# Design review: a minibinder against a mycobacterial methyltransferase

The starting design is a three-helix, 63-residue minibinder that sits against a class I SAM-dependent methyltransferase from Mycobacteriaceae, mainly through its first and third helices. All structures and binding outcomes here come from computation, and none has been measured.

Target sequence: MSHPQSTFNESATYYLGERPEMLKLVPSGVKRILELGCGEGGFSASVKRKYGAECWAMEYNPDVAQKAAKVLDRVLVGDADKNIDELPDGYFDAIVCNDVLEHLAYPQETLKRLRPKLSPDGVVVASLPNIRYLPALSQILFRRTFPLQDDGIFDRTHLRWFTRKNIVEMFEECGYEVRKLRGNGMGNPLVVTIGIVTLGYFWDAVWMQYKVVAKAK

Starting binder: DYREYLATMVPLFKLALKLLKHSNPKLKKALKKFIKKGGKATTEEEAKEVMEEFQEEMTDIFF

A model of the two together, with the target as the first chain:
């Protein structure tokens, strides 16, 4: 699913289809990438423009996939579980999962099956929501609610929830080494201050979303 | 806006330094560095780099 383009502001800007903050994490000089959940192909098109890369994608929605196929090199339509086994082994220098793993019932199975599709130095690049984001936790703790919404941390379509620690655990259990793990964007200014004065106890709670780069072992 | 964000954060970090004056020297050094570089940032890209460098440094201290 592509994200609408927006002006730079807090967390909303990182959902624009091109996602420049995620593009920075794609290794320079990649020749081939795969994107899970490409939407209309905006992110992968930006990778193609920057590196001249061969861009494959998977997209469940056939109408959306048809649009993406106009700008990408290959788009596989339908169930990702069936399409992964058809991918060439050792082929992709990067596999990109922008806001997709939280929508899978079994993200660990997906990550394990993607691993042999990476070239020897290939990486997974992913963005994931952080359930420990302190404003979100405060809704649960002090407002006694899990306020289901159509986007964000409480998106009603999420099937999995992550913390910084659980992201590391998931990738490592699936045979990856986490090479970079960073909060996305500036962080909530009050929470940044809380993280510092608590000597790091809430440092992981500063960001609404984490960005990860993981290499297959 | 990263610059507007930094203008908000510099006073908070000065207050944090006062509250943490007897804390970890690495933490105090990182806060002082952020305040200095944040006060000098004149472009959006410079402000972004200051904040990203700070996140890296603090993550290394805390994790």
């Amino acid at each position: 699913m592509s994200h609408p383009q927006s002006t730079f502001n807090e967390s909303a800007t990182y959902y624009l289809g091109e996602r420049p903050e995620m593009l920075k994490l794609v290794p320079s000089g990649v020749k081939r990438i795969l994107e899970l959940g490409c939407g209309e192909g905006g992110f992968s098109a930006s990778v193609k423009r920057k590196y001249g890369a061969e861009c494959w994608a998977m997209e469940y929605n056939p109408d959306v996939a048809q649009k993406a196929a106009k700008v990408l090199d290959r788009v596989l339509v339908g169930d990702a579980d069936k399409n992964i086994d058809e991918l060439p082994d050792g082929y992709f220098d990067a596999i990109v999962c922008n806001d997709v793993l939280e929508h899978l019932a079994y993200p660990q199975e997906t990550l394990k099956r993607l691993r042999p599709k990476l070239s020897p130095d290939g990486v997974v690049v992913a963005s994931l929501p952080n359930i420990r984001y302190l404003p979100a936790l405060s809704q649960i703790l002090f407002r006694r609610t899990f306020p289901l919404q159509d986007d964000g941390i409480f998106d009603r379509t999420h099937l999995r929830w992550f913390t910084r620690k659980n992201i590391v655990e998931m990738f490592e259990e699936c045979g990856y080494e986490v090479r970079k793990l960073r909060g996305n964007g500036m962080g909530n200014p009050l929470v940044v201050t809380i993280g510092i004065v608590t000597l790091g106890y809430f440092w992981d709670a500063v960001w609404m979303q984490y960005k990860v780069v993981a290499k297959a072992k | 806006d990263y610059r507007e964000y930094l203008a908000t954060m510099v006073p908070l970090f000065k207050l944090a330094l006062k509250l943490l004056k007897h804390s970890n020297p690495k933490l105090k050094k990182a806060l002082k560095k952020f305040i200095k570089k944040g006060g000098k940032a004149t472009t959006e890209e410079e402000a972004k780099e200051v904040m990203e460098e700070f996140q890296e440094e603090m993550t290394d201290i805390f994790f």

Binder helix 1 lays Tyr2, Tyr5, Met9 and Phe13 along a largely nonpolar target stretch from Met186 to Ile196. Binder Leu20, Leu31, Phe54 and Met58 also gather around Ile196. On helix 3, Gln55 hydrogen-bonds to the backbone of target Gly183 and Glu56 pairs with target Arg182, while the binder's C-terminal residues meet target Trp203. Each variant is made from, and compared with, the best design so far, called the incumbent.

1. With p.Leu31Gln and p.Glu56Gln, predicted affinity decreases. On binder helix 2, Leu31 rests against target Ile196, which the polar glutamine only grazes. Neutralizing Glu56 removes its salt bridge to target Arg182, and binder Gln55 loses its backbone hydrogen bond as well. Any of these losses could matter, and the starting design remains the incumbent.

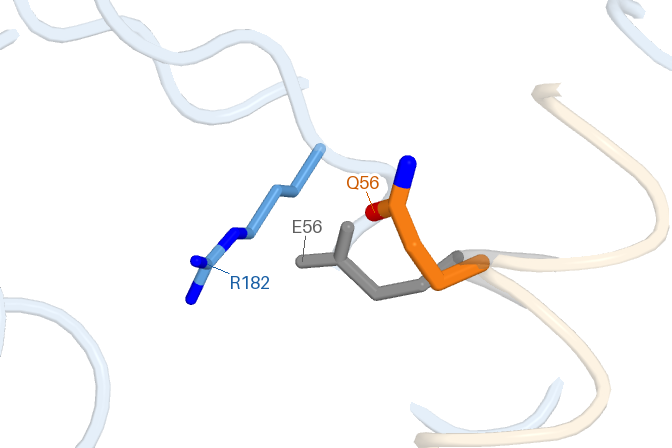
The p.Glu56Gln change beside target Arg182, with the old side chain gray, the new one orange and the target blue. Throughout, dashed lines are the polar contacts of just the one model drawn; the discussion ignores those that don't recur across predictions.

2. The pair p.Tyr2Leu and p.Lys48Glu is predicted to be harmless, with no net gain. Leucine gives up the contact Tyr2 makes with target Met186, while glutamate turns a like-charge encounter with target Lys24 into a salt bridge. The effects may cancel, or both may be small. Neither change is kept.

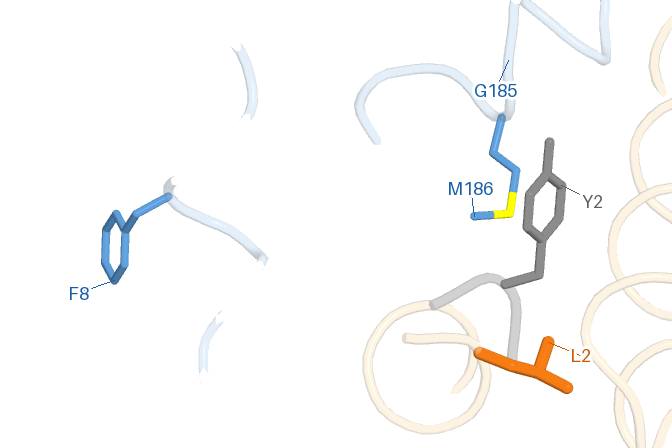
The p.Tyr2Leu change with target Phe8, Gly185 and Met186.

3. Combining p.Asp1Tyr with p.Phe62Tyr is expected to hurt. Binder position 1 loses only a glancing contact with target Met186. Tyr62 gains a hydrogen bond to the backbone of target Leu199 but loses phenylalanine's contact with target Trp203, and the bond from binder Thr59 to that tryptophan disappears. The hydroxyl may draw the ring out of a better position, although its effect is not isolated. The incumbent stands.

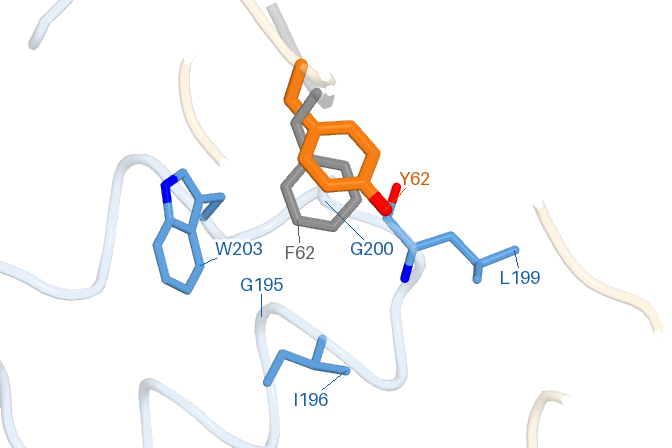
The p.Phe62Tyr change among target Ile196, Leu199, Gly200 and Trp203.

4. With p.Lys21Pro and p.Glu56Asp, predicted affinity increases. Binder position 21 lies in a loop and has no lasting target contact before or after, and Asp56 keeps the salt bridge to target Arg182. The contacts therefore do not explain the gain. Proline might stiffen the loop, or the shorter acid might give up less freedom on pairing. Both changes are carried forward.

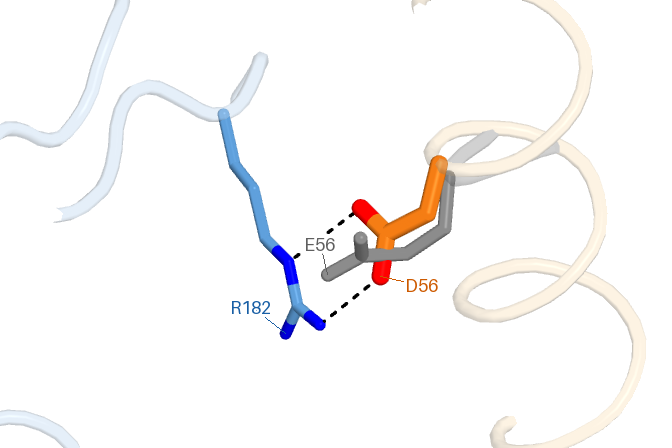
The p.Glu56Asp change beside target Arg182.

5. The changes p.Leu12Thr and p.Thr59Glu are predicted to be tolerated, without benefit. Thr12 settles against target Thr193, which leucine only brushes. Glu59 trades the hydrogen bond to target Trp203 for a salt bridge to Arg164 and contact with Arg182. Nearby, binder Phe54 reaches Trp203 while binder Met58 leaves Ile196. This looks like an even exchange, and the incumbent stays.

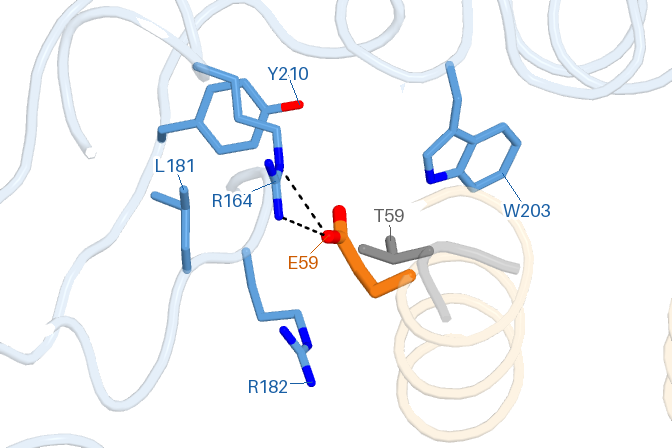
The p.Thr59Glu change with target Arg164, Arg182 and Trp203.

6. Under p.Tyr5Asp and p.Leu20Asn, the modelled interface deteriorates. Binder Tyr5 lies across target Met186, Gly187 and Pro189 and hydrogen-bonds to the Gly187 backbone; aspartate loses both interactions with that glycine. In the binder's loop, Asn20 gives up leucine's contact with target Ile196. New contacts from binder Thr8, Met9 and Met51 apparently cannot make up for two smaller, more polar side chains. The variant is set aside.

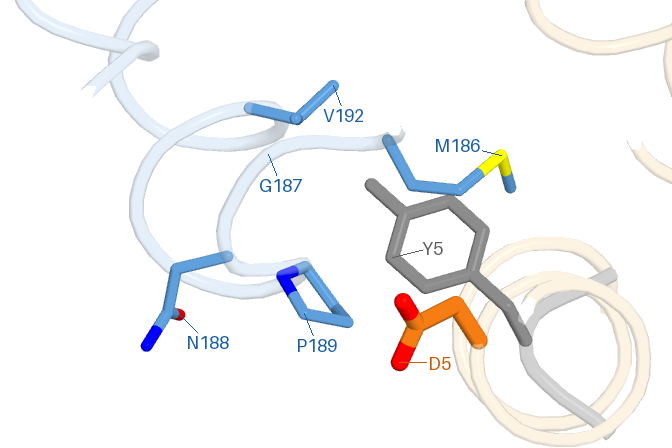
The p.Tyr5Asp change with target Met186, Gly187, Pro189 and Val192.

7. On its own, p.Phe63Asp leaves predicted affinity about level. The binder's terminal phenylalanine leans on target Arg164, Trp203 and Asp204, whereas aspartate only skims that area. Binder Thr59 loses its hydrogen bond, Gln55 and Met58 lose some packing, and Thr8 gains contact with target Pro189. Such a muted response suggests that the terminal ring and the Thr59 bond are dispensable. The incumbent keeps Phe63.

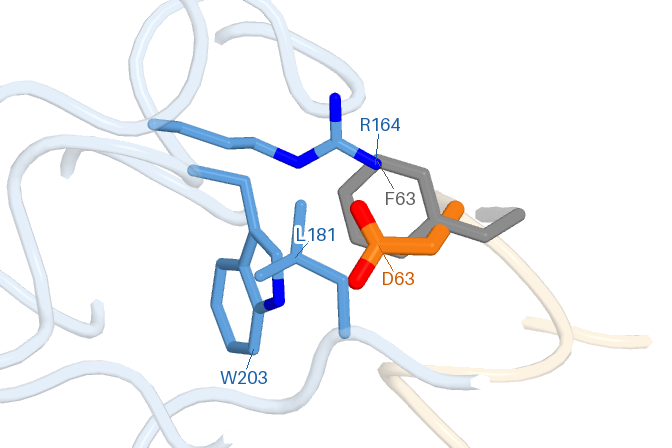
The p.Phe63Asp change near target Arg164, Leu181 and Trp203, with the old binder laid onto the new pose.

8. The single change p.Leu12Tyr is predicted to be advantageous. From binder helix 1, leucine scarcely reaches target Pro189 and Thr193, while tyrosine sits against Pro189. Aromatic rings pair well with the ring of proline, which plausibly accounts for the gain. Tyr12 joins the incumbent.

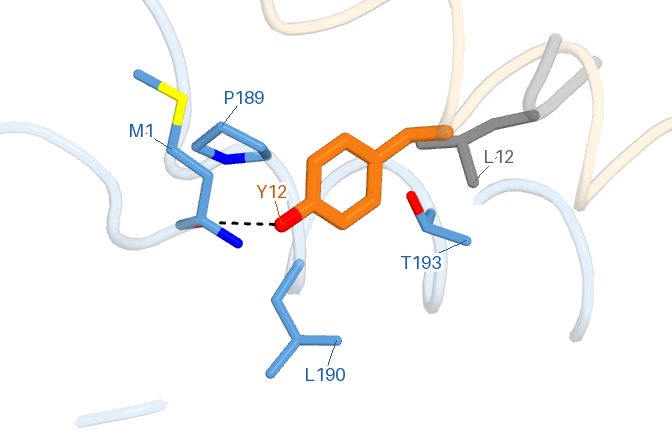
The p.Leu12Tyr change with target Pro189, Leu190 and Thr193.

9. The single change p.Gln55Met is predicted to be damaging. Binder Gln55 fits against target Arg182, Gly183 and Trp207 and hydrogen-bonds to the Gly183 backbone. Methionine touches target Trp203 and Trp207 but cannot supply that bond. Gains elsewhere, including a salt bridge from binder Asp60 to Arg182, do not compensate, so the amide appears more valuable here than nonpolar surface. Gln55 stays.

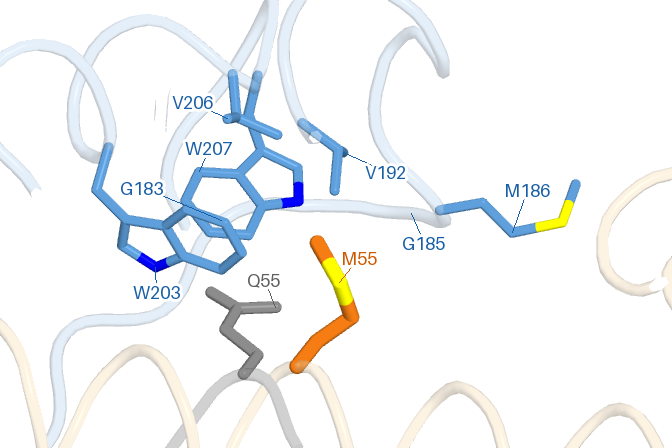
The p.Gln55Met change among target Gly183, Met186, Trp203 and Trp207.

10. Together, p.Leu15Gly and p.Glu45Gln are expected neither to help nor to hurt. Binder position 15 stays clear of the target with either residue. Gln45 loses the glutamate's salt bridge to target Lys24, which suggests that this charge pair contributes little. The incumbent is unchanged.

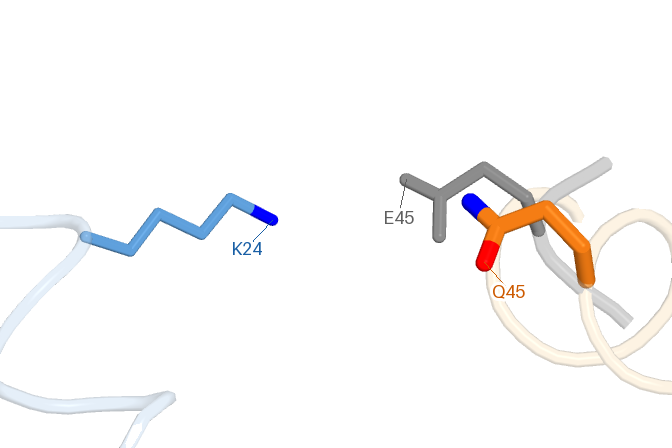
The p.Glu45Gln change beside target Lys24.

11. With p.Asp1Val and p.Phe62His, predicted affinity decreases sharply. Binder Phe62 nestles among target Ile196, Leu199, Gly200 and Trp203, and the more polar histidine holds none of them. The binder shifts, so that its Phe54, Gln55 and Met58 meet target Met186 in place of Tyr2 and Tyr5. Since Asp1 has only a marginal contact to lose, position 62 is the likelier cause, though the pairing leaves this unproven. Both changes are dropped.

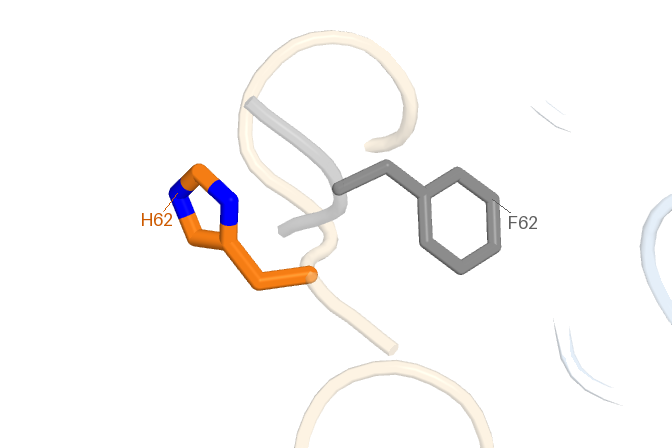
The p.Phe62His change, with the old binder laid onto the new pose and no target residue near enough to draw.

12. By itself, p.Leu20Met is predicted to be harmful. In the incumbent, this loop leucine lightly touches target Ile196, Val197 and Leu199, and methionine retains only a faint contact with Ile196. Such light contacts explain little, but branched leucine may fill this edge or support the loop better than a flexible chain. Leu20 is retained.

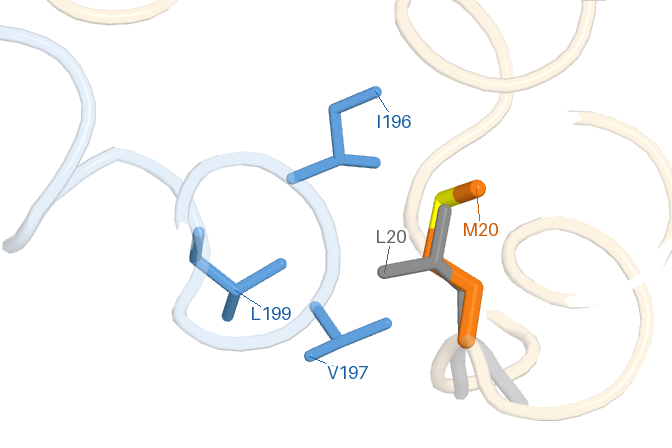
The p.Leu20Met change with target Ile196, Val197 and Leu199.

13. When p.Tyr12Asn accompanies p.Leu19Trp, the modelled interface deteriorates. Asn12 loses the ring's contact with target Pro189, and Trp19 fails to keep leucine's contact with target Val197. The first loss fits the value of tyrosine in variant 8; the second suggests that a bulkier side chain need not fit better. Their shares cannot be separated, and neither change is adopted.

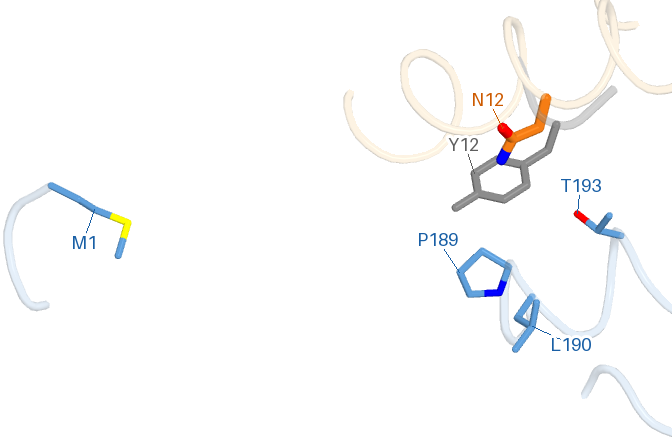
The p.Tyr12Asn change with target Pro189, Leu190 and Thr193.

14. Introducing p.Glu45Asp and p.Gln55Ser is expected to hurt. Asp45 no longer pairs with target Lys24. Ser55 loses the hydrogen bond to target Gly183 and hardly reaches Trp203 and Trp207. Because variant 10 sheds the same salt bridge without a predicted cost, position 55 is the stronger suspect: serine is polar but probably too short. The incumbent holds.

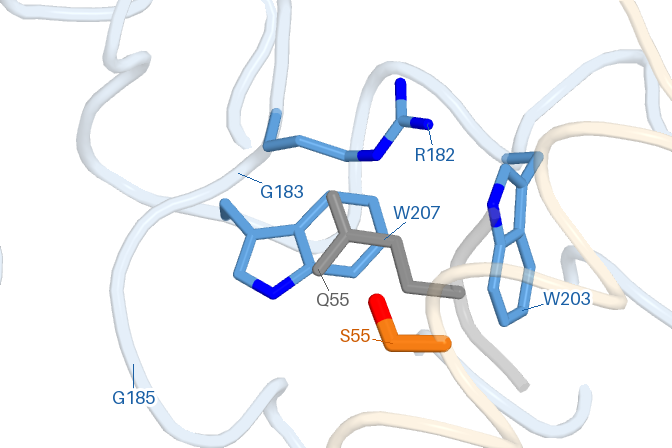
The p.Gln55Ser change among target Arg182, Gly183, Trp203 and Trp207.

15. With p.Leu31Ala and p.Lys48Gln, predicted affinity decreases. Ala31 falls short of target Ile196, while Gln48 removes the like charge near target Lys24 and brushes Met186. Binder Thr8, Met51 and Glu52 gain contacts, and Tyr2 loses its own. As in variant 1, the decline accompanies the loss of leucine against Ile196, which implicates position 31 without isolating it. Nothing is carried forward.

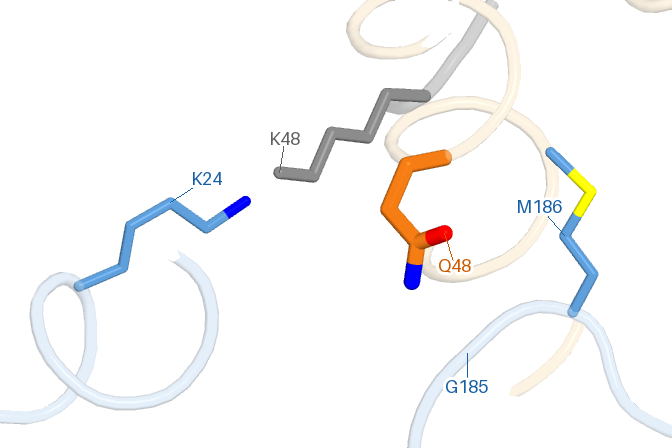
The p.Lys48Gln change with target Lys24, Gly185 and Met186.

16. Under p.Phe13Met and p.Lys48His, the modelled interface improves. The incumbent's Phe13 contacts target Ile196, whereas flexible methionine spans both Val192 and Ile196. His48 replaces the like-charge approach to target Lys24 with a hydrogen bond, and binder Met51 meets target Met186. Better nonpolar fit, relief of repulsion or both may be responsible. The pair enters the incumbent.

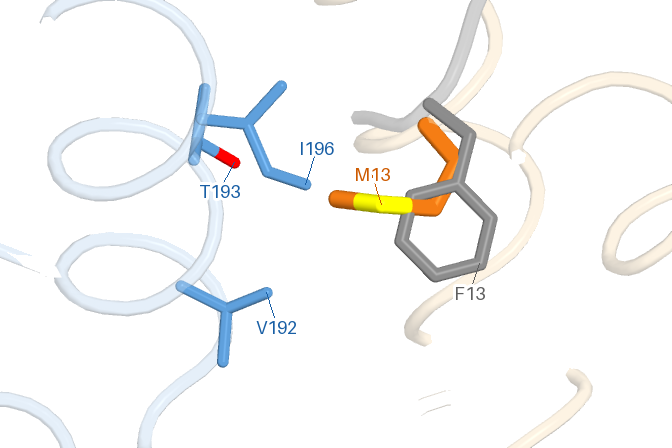
The p.Phe13Met change with target Val192, Thr193 and Ile196.

17. The pair p.Pro11Gly and p.Met58Ile is predicted to be helpful. Binder position 11 has no stable target contact either way, and Ile58 keeps target Trp203 but loses Ile196. Along helix 1, Tyr5 gains a hydrogen bond to the target's Met186 backbone, Thr8 meets Pro189 and Tyr12 reaches Thr193. Binder Tyr2 leaves Met186, and Glu52 loses a salt bridge to Arg182. Removing a proline may let the helix seat better, though neither change is tested alone. Both are kept.

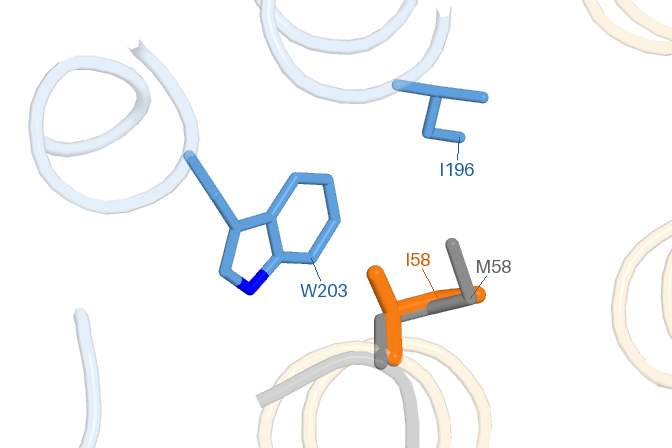
The p.Met58Ile change with target Ile196 and Trp203.

The best design overall is variant 17, which carries p.Pro11Gly, p.Leu12Tyr, p.Phe13Met, p.Lys21Pro, p.Lys48His, p.Glu56Asp and p.Met58Ile. It is predicted to bind far better than the starting design, and its interface is modelled with confidence.

Final binder: DYREYLATMVGYMKLALKLLPHSNPKLKKALKKFIKKGGKATTEEEAHEVMEEFQDEITDIFF

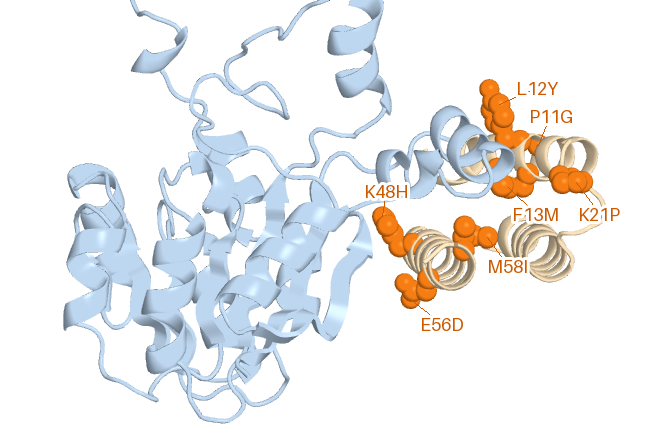
The whole final complex, with the target pale blue, the binder pale orange and side chains that differ from the start as orange spheres.

The predictions favor a binder that covers the target's nonpolar surface from Pro189 to Trp203 with well-fitted side chains. On helix 1, that means tyrosines at 5 and 12 against Pro189, with Tyr5 also bonding to the target backbone, and Met13 over Val192 and Ile196. Binder leucines 19, 20 and 31 cover Ile196 and Val197, while Ile58 and Phe62 meet Trp203. Tyr12 and Leu20 are supported by single changes, the others only by paired ones.

Among polar contacts, the predictions most clearly favor binder Gln55, with the reach to bond to target Gly183, and they are consistent with an acid at 56 facing target Arg182. Salt bridges to target Lys24 appear optional; in the final model binder Glu52 supplies one, while His48 lies against Met186. Binder positions 59 and 63 accept acids, and positions 11 and 21 may matter through the binder's own shape. The changes to avoid, on these predictions, are small or polar replacements for the leucines around Ile196, short side chains at 5 or 12, a more polar ring at 62, and loss of the amide at 55.